# Side-chain swaps in a minibinder against a bacterial transposase

The starting design is an 81-residue helical minibinder, modelled against a bacterial transposase, or possibly one domain of it.

Target sequence: MAKRNSKTAAQQCRYYEVDNIFVYMVETYINGNFETFRRLYHELNKDARRDFMDFLLSEVEPTYWREILKQII

Starting design: SAVMKEAAKVSGLPKSAIDKFVSLVLNNPDMSDKEIIKEFFEYAKKNGVSEKDIDSLEKITKMIGGNAVVLAILIIVFHDD

Predicted starting complex, target first:
Amino acid sequence: MAKRNSKTAAQQCRYYEVDNIFVYMVETYINGNFETFRRLYHELNKDARRDFMDFLLSEVEPTYWREILKQII
Amino acid sequence: SAVMKEAAKVSGLPKSAIDKFVSLVLNNPDMSDKEIIKEFFEYAKKNGVSEKDIDSLEKITKMIGGNAVVLAILIIVFHDD
């Protein structure tokens, strides 16, 4: 597992070879890969976590928000 | 965004208040958002959260339409490690 609070979104995109790490994170959650979702979230630095939350609130259906909150605590 | 900028101003929210709010949101699925938020503000005022931070939280609450889950998400991300 990579160090917590260590990657920008761009660094994570390169590491995991995806175009949009926030889309990948939400897909991982939707597919039931909760441990991977938590790891992806916690590897992000604070600025990237804030950008993920902005993405979540603007691009993701509200029905997922409570359950996503449960995974990041 | 305006809500993210306002959330960034909240600087003195103690862990006990954060933990209380997260517990209210996650452990009370039958409570209305209005009730959850009211209990959170009562707790925060009693537990030494500054008037400045209370004012910012009230502004955020209005911006997000009183959605308790959204408020919890914002609080966690701005007070996370």

The binder's fifth helix supplies most of the interface. Its Val69, Val70, Ile73, Ile76 and Val77 cover a largely hydrophobic patch around target Met53, Leu57, Trp65 and Leu69. Binder Phe78 rests on target Arg50, and binder Asp80 forms a salt bridge with target Arg49. From the second helix, Val22 and Leu26 reach target Ile73.

All structures and outcomes here are computed predictions, with no experiment behind them.

## Trial 1: G12D

Following G12D, the binder is predicted to hold the target more tightly. Neither glycine nor aspartate makes steady target contact from this loop, so the effect is probably indirect. Elsewhere, binder Ser1, Met4 and Val25 gain contacts with target Asp54, Met53 and Leu69, respectively, while binder Val70 loses target Leu57. The swap is kept.

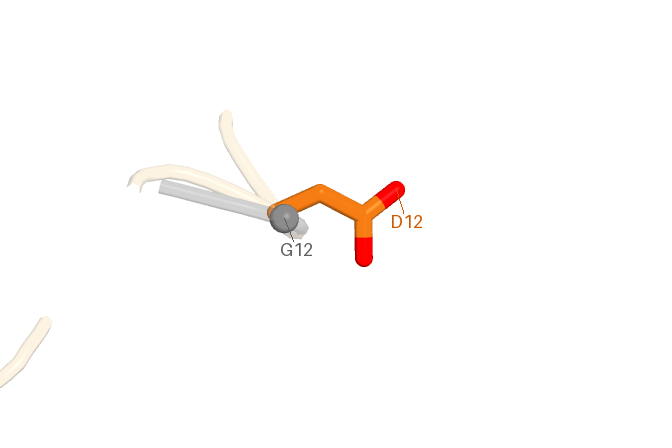
G12D, with the old side chain gray and the new one orange; target residues, otherwise blue, are too distant to appear. Throughout, dashed lines are the polar contacts of just the one model drawn; only those that persist from model to model count as bonds in the text.

## Trial 2: F78Y

In a word, the prediction for F78Y is worse. Tyrosine lies against target Arg50 just as phenylalanine does, but packing shifts elsewhere, with losses at target Met53 and Leu69 and gains at target Leu57 and Ile73. The contacts don't reveal why the added hydroxyl hurts. Phe78 stays.

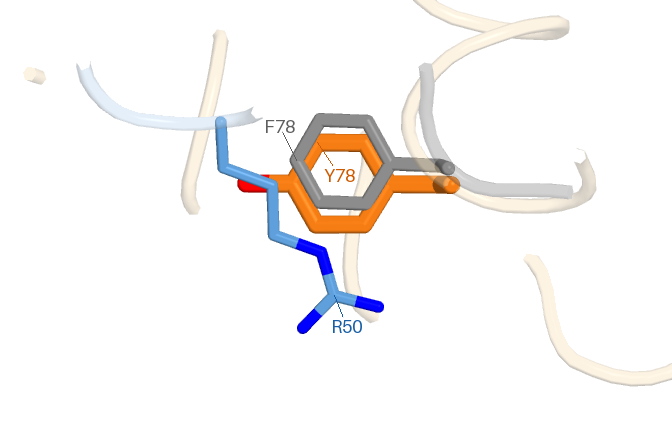
F78Y beside target Arg50.

## Trial 3: V25I

V25I goes down as a predicted tie with the running best. Both side chains touch target Leu69, and the backbone hydrogen bond to target Arg66 persists, though binder Leu26 slips off target Leu69. The extra carbon seems to add little, and the swap is dropped.

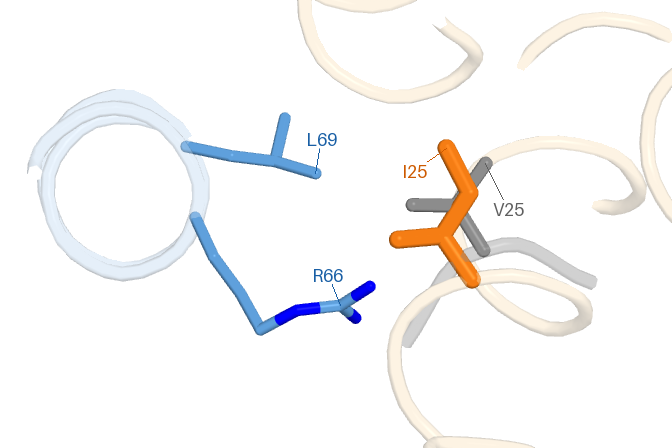
V25I with target Arg66 and Leu69.

## Trial 4: V77W

If V77W were adopted, binding would be expected to suffer badly. Valine nestles among target Arg49, Arg50 and Met53, whereas the tryptophan variant cannot be placed reliably. Its double ring is probably too large for the space, so Val77 remains.

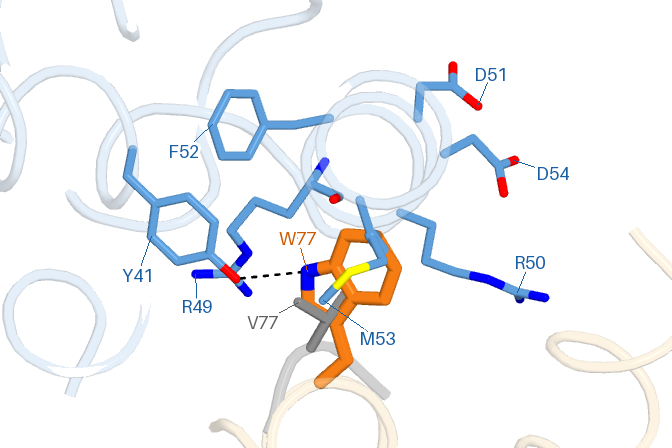
V77W amid target Tyr41, Arg49, Arg50, Met53 and their neighbours.

## Trial 5: L26K

After L26K, predicted binding is far tighter. Leucine lies against target Leu69 and Lys70, but with lysine the binder shifts and this position meets target Ile73. Binder Val25 also moves onto that isoleucine, giving up target Arg66 and Leu69, while binder Val22 loses it.

In the new pose, binder Asp33 forms a salt bridge with target Arg66, and binder Val69 reaches target Lys70. The benefit plausibly comes from this rearrangement more than from lysine's own contact. L26K joins G12D in the running best.

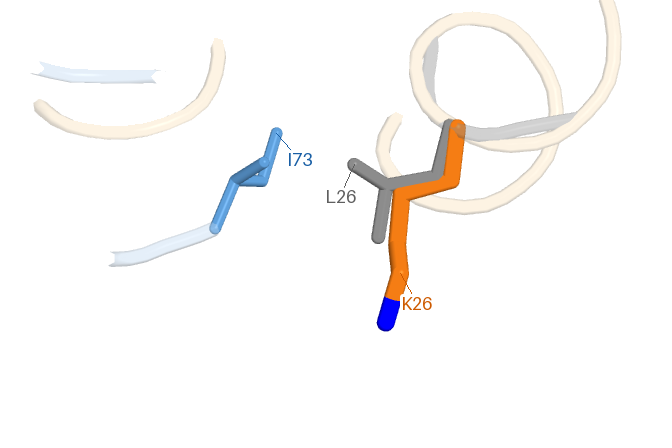
L26K near target Ile73, with the old binder laid onto the new pose.

## Trial 6: I76D and F78K

Summed up briefly, the forecast for I76D with F78K is much worse. Binder Ile76 only grazes target Lys46, and aspartate finds no steady partner. Lysine at 78 keeps little of the ring's contact with target Arg50 and brings like charges together. Either swap could be responsible, and a salt bridge gained between binder Asp80 and target Arg49 does not compensate. Both are discarded.

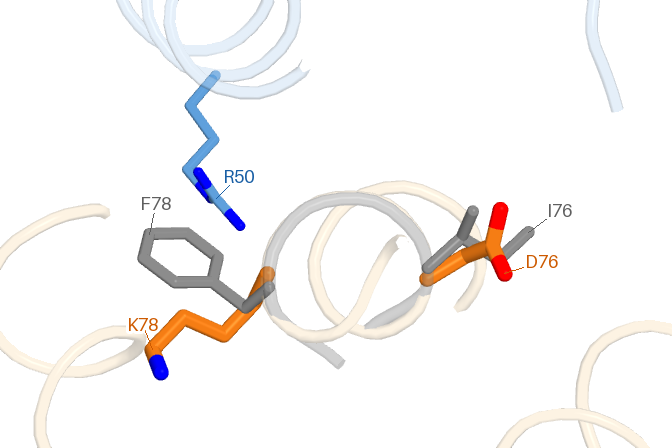
F78K and I76D, shown with target Arg50.

## Trial 7: V25I and V49I

The entry for V25I with V49I reads: predicted tighter than the running best. Binder position 25 touches target Ile73 before and after, while loop position 49 has no steady target contact either way. Binder Lys26 gains a hydrogen bond to the backbone of target Ile73, and binder His79 replaces Asp80 in a backbone hydrogen bond to target Lys46.

V25I was neutral earlier, so the gain could reflect the new pose, V49I or the combination. Both swaps carry forward.

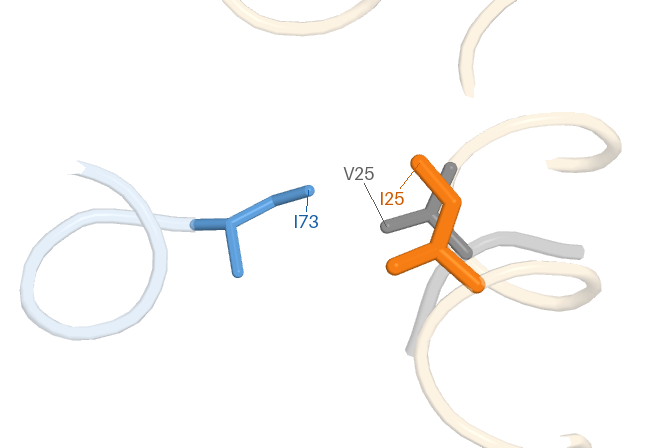
V25I next to target Ile73.

## Trial 8: M4K and I73L

Were M4K and I73L made, modelled binding would be severely compromised. Binder Met4 lies on target Met53 and Asp54, and binder Ile73 sits among target Met53, Leu69, Ile72 and Ile73. The variant has no dependable binding arrangement. Added charge or altered branching might spoil this hydrophobic fit, but the two cannot be separated here. Neither is kept.

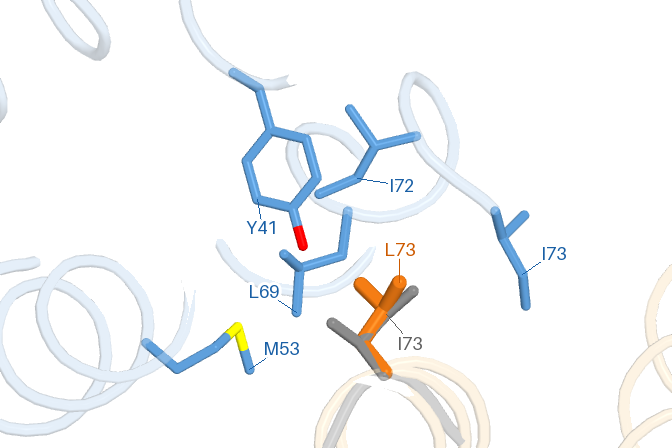
I73L laid onto the earlier pose, with target Tyr41, Met53, Leu69, Ile72 and Ile73.

## Trial 9: L74I and F78Q

Following L74I and F78Q, the binder is expected to hold much less tightly. Binder Leu74 fits against target Met53 and Leu57, which isoleucine only brushes. Glutamine at 78 trades the ring's packing for a hydrogen bond to target Arg50, while binder Val77 and His79 lose backbone hydrogen bonds to the target. Poorer packing at either site may be the cause, and both swaps are dropped.

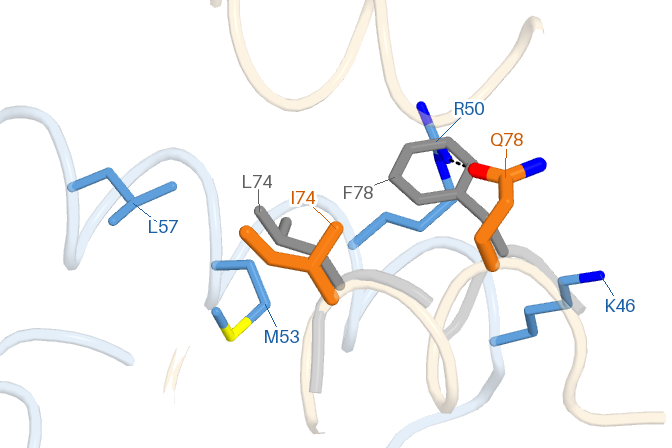
L74I and F78Q with target Lys46, Arg50, Met53 and Leu57.

## Trial 10: D33I

My short summary of the prediction for D33I is far worse. Isoleucine cannot replace the salt bridge from binder Asp33 to target Arg66, and no convincing complex emerges. That suggests the charge pair anchors this pose. Asp33 stays.

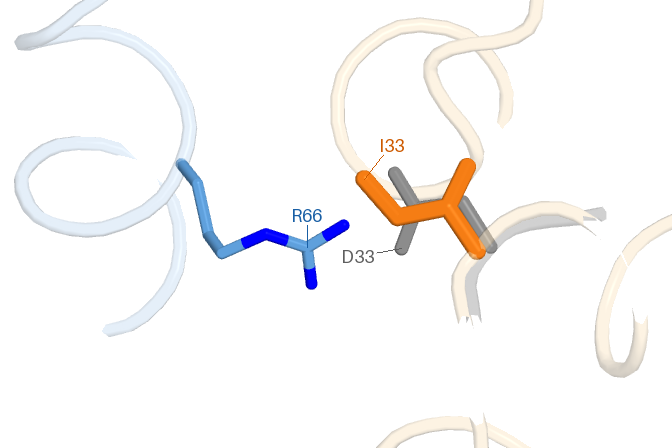
D33I laid onto the earlier pose, beside target Arg66.

## Trial 11: K26R

K26R registers as about level with the running best in computed binding. Arginine preserves lysine's hydrogen bond to the backbone of target Ile73, though it loses the packing there. A long, positive hydrogen-bond donor may be enough. Lys26 is retained.

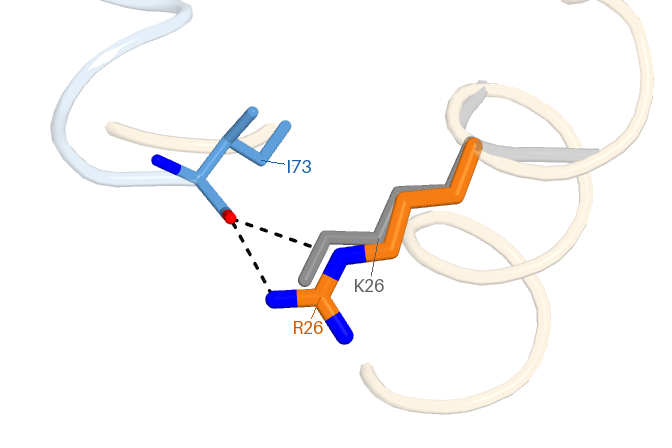
K26R alongside target Ile73.

## Trial 12: D33W

If D33W were made, predicted binding would fall sharply. The salt bridge to target Arg66 is again removed, and the binder's placement becomes uncertain. Tryptophan can stack against arginine, but that apparently cannot stand in for a negative charge here. The swap is rejected.

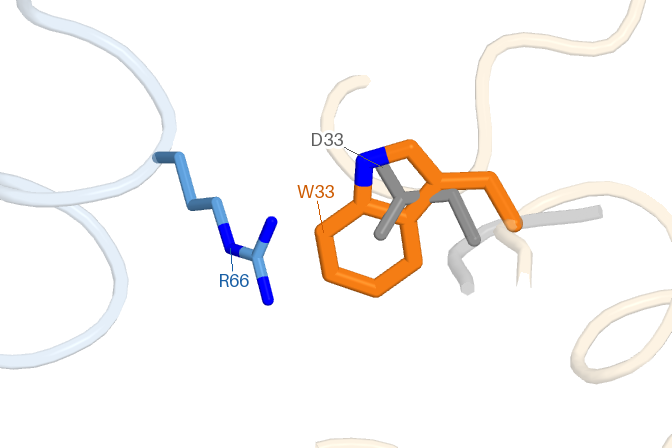
D33W with target Arg66.

## Trial 13: I64V

With I64V, the binder is predicted to hold about as tightly as the running best. Isoleucine in the fourth helix skims target Leu57 and Trp65, and valine skims only the latter. Such marginal contact probably leaves little to lose. Ile64 remains.

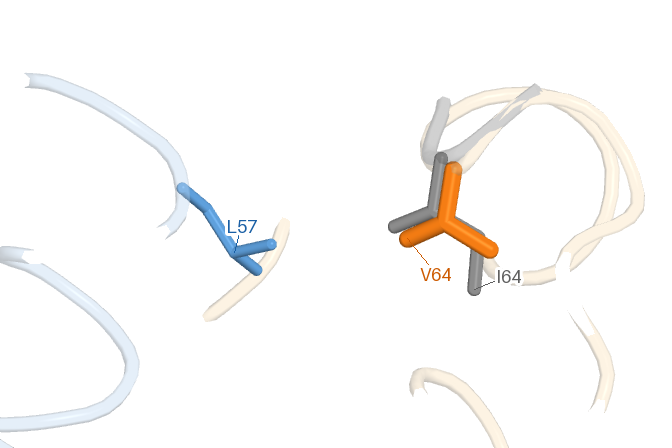
I64V near target Leu57.

## Trial 14: M4F and V69L

In brief, M4F with V69L is predicted to be much worse. Binder Met4 normally meets target Met53 and Asp54, while binder Val69 tucks against target Arg66, Leu69 and Lys70. With both enlarged, there is no trustworthy pose. Crowding at either site is plausible, and neither swap survives.

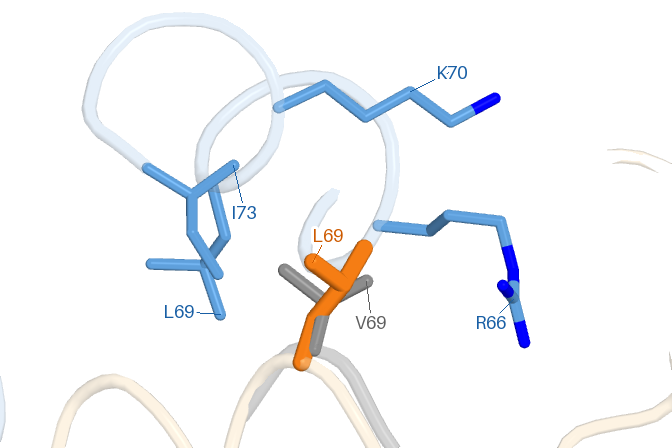
V69L among target Arg66, Leu69, Lys70 and Ile73.

## Trial 15: V69Q

V69Q comes in far looser than the running best in modelled binding. Glutamine still touches target Arg66 and Leu69 but loses target Lys70, and binder Lys26 no longer rests against target Ile73. A longer, polar side chain seems poorly suited to a surface formed by leucine and the carbon stems of charged residues. Val69 stays.

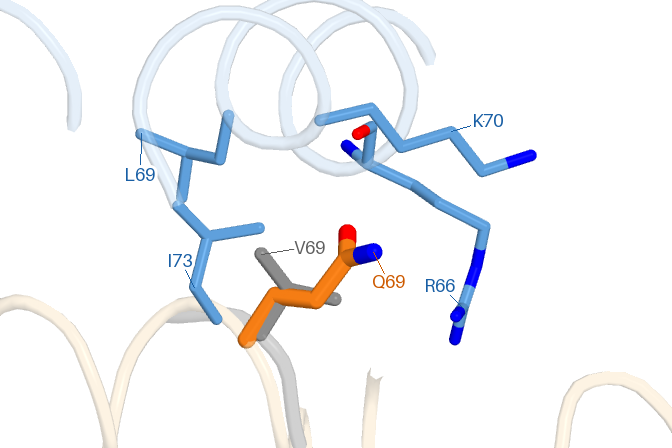
V69Q with target Arg66, Leu69, Lys70 and Ile73.

## Trial 16: K26R and D81L

If K26R and D81L were combined, binding would be expected to weaken greatly. Arginine again keeps the hydrogen bond to target Ile73, but leucine forfeits the salt bridge from binder Asp81 to target Lys46 and finds no steady replacement. Since K26R alone was neutral, D81L is the likely cause. Both are set aside.

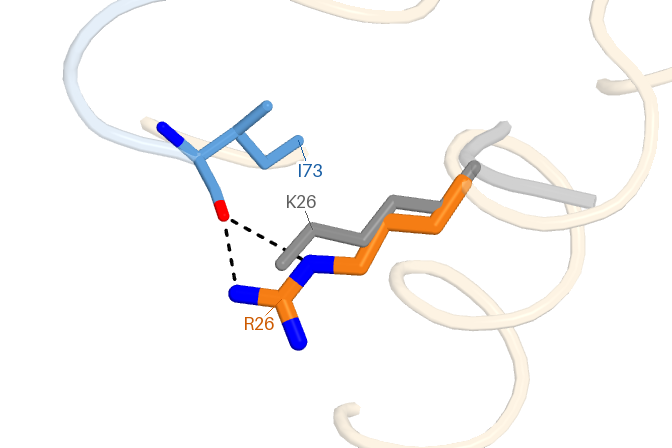
K26R beside target Ile73.

## Trial 17: A68L

Following A68L, predicted binding is far weaker. Binder Ala68 has no steady target contact, yet the leucine variant cannot be positioned with confidence. The contacts don't explain this, though extra bulk might disturb the seating of the fifth helix within the binder. Ala68 is retained.

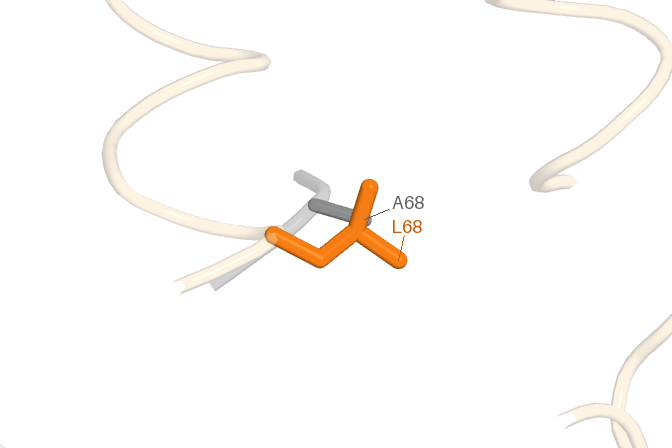
A68L, with no target residue close enough to draw.

## The design with G12D, V25I, L26K and V49I

The overall best is the design from trial 7. Its predicted binding is far better than that of the starting design, and its interface is modelled with confidence.

Final design: SAVMKEAAKVSDLPKSAIDKFVSLIKNNPDMSDKEIIKEFFEYAKKNGISEKDIDSLEKITKMIGGNAVVLAILIIVFHDD

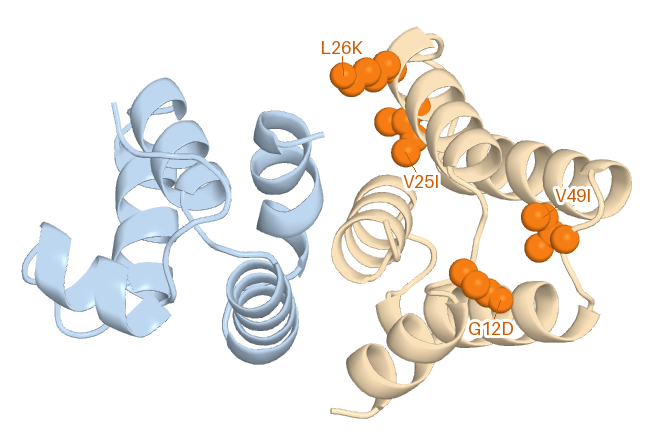
The whole final complex, with the target pale blue, the binder pale orange and side chains that differ from the start as orange spheres.

## What this target wants

The predictions favor a closely fitted hydrophobic helix, with binder Val69, Val70, Ile73 and Leu74 covering the patch around target Met53, Leu57, Trp65 and Leu69, supported by binder Met4. Against target Arg50, they favor a compact valine at binder position 77 and phenylalanine at 78. Around target Ile73, they favor aliphatic side chains at binder positions 22 and 25, with lysine or arginine at 26.

At the edges, acidic binder residues are preferred: Asp33 for target Arg66 and, probably, Asp81 for target Lys46. The predictions argue against removing those charges, adding bulk at binder positions 68 or 77, or putting a longer, polar side chain at 69.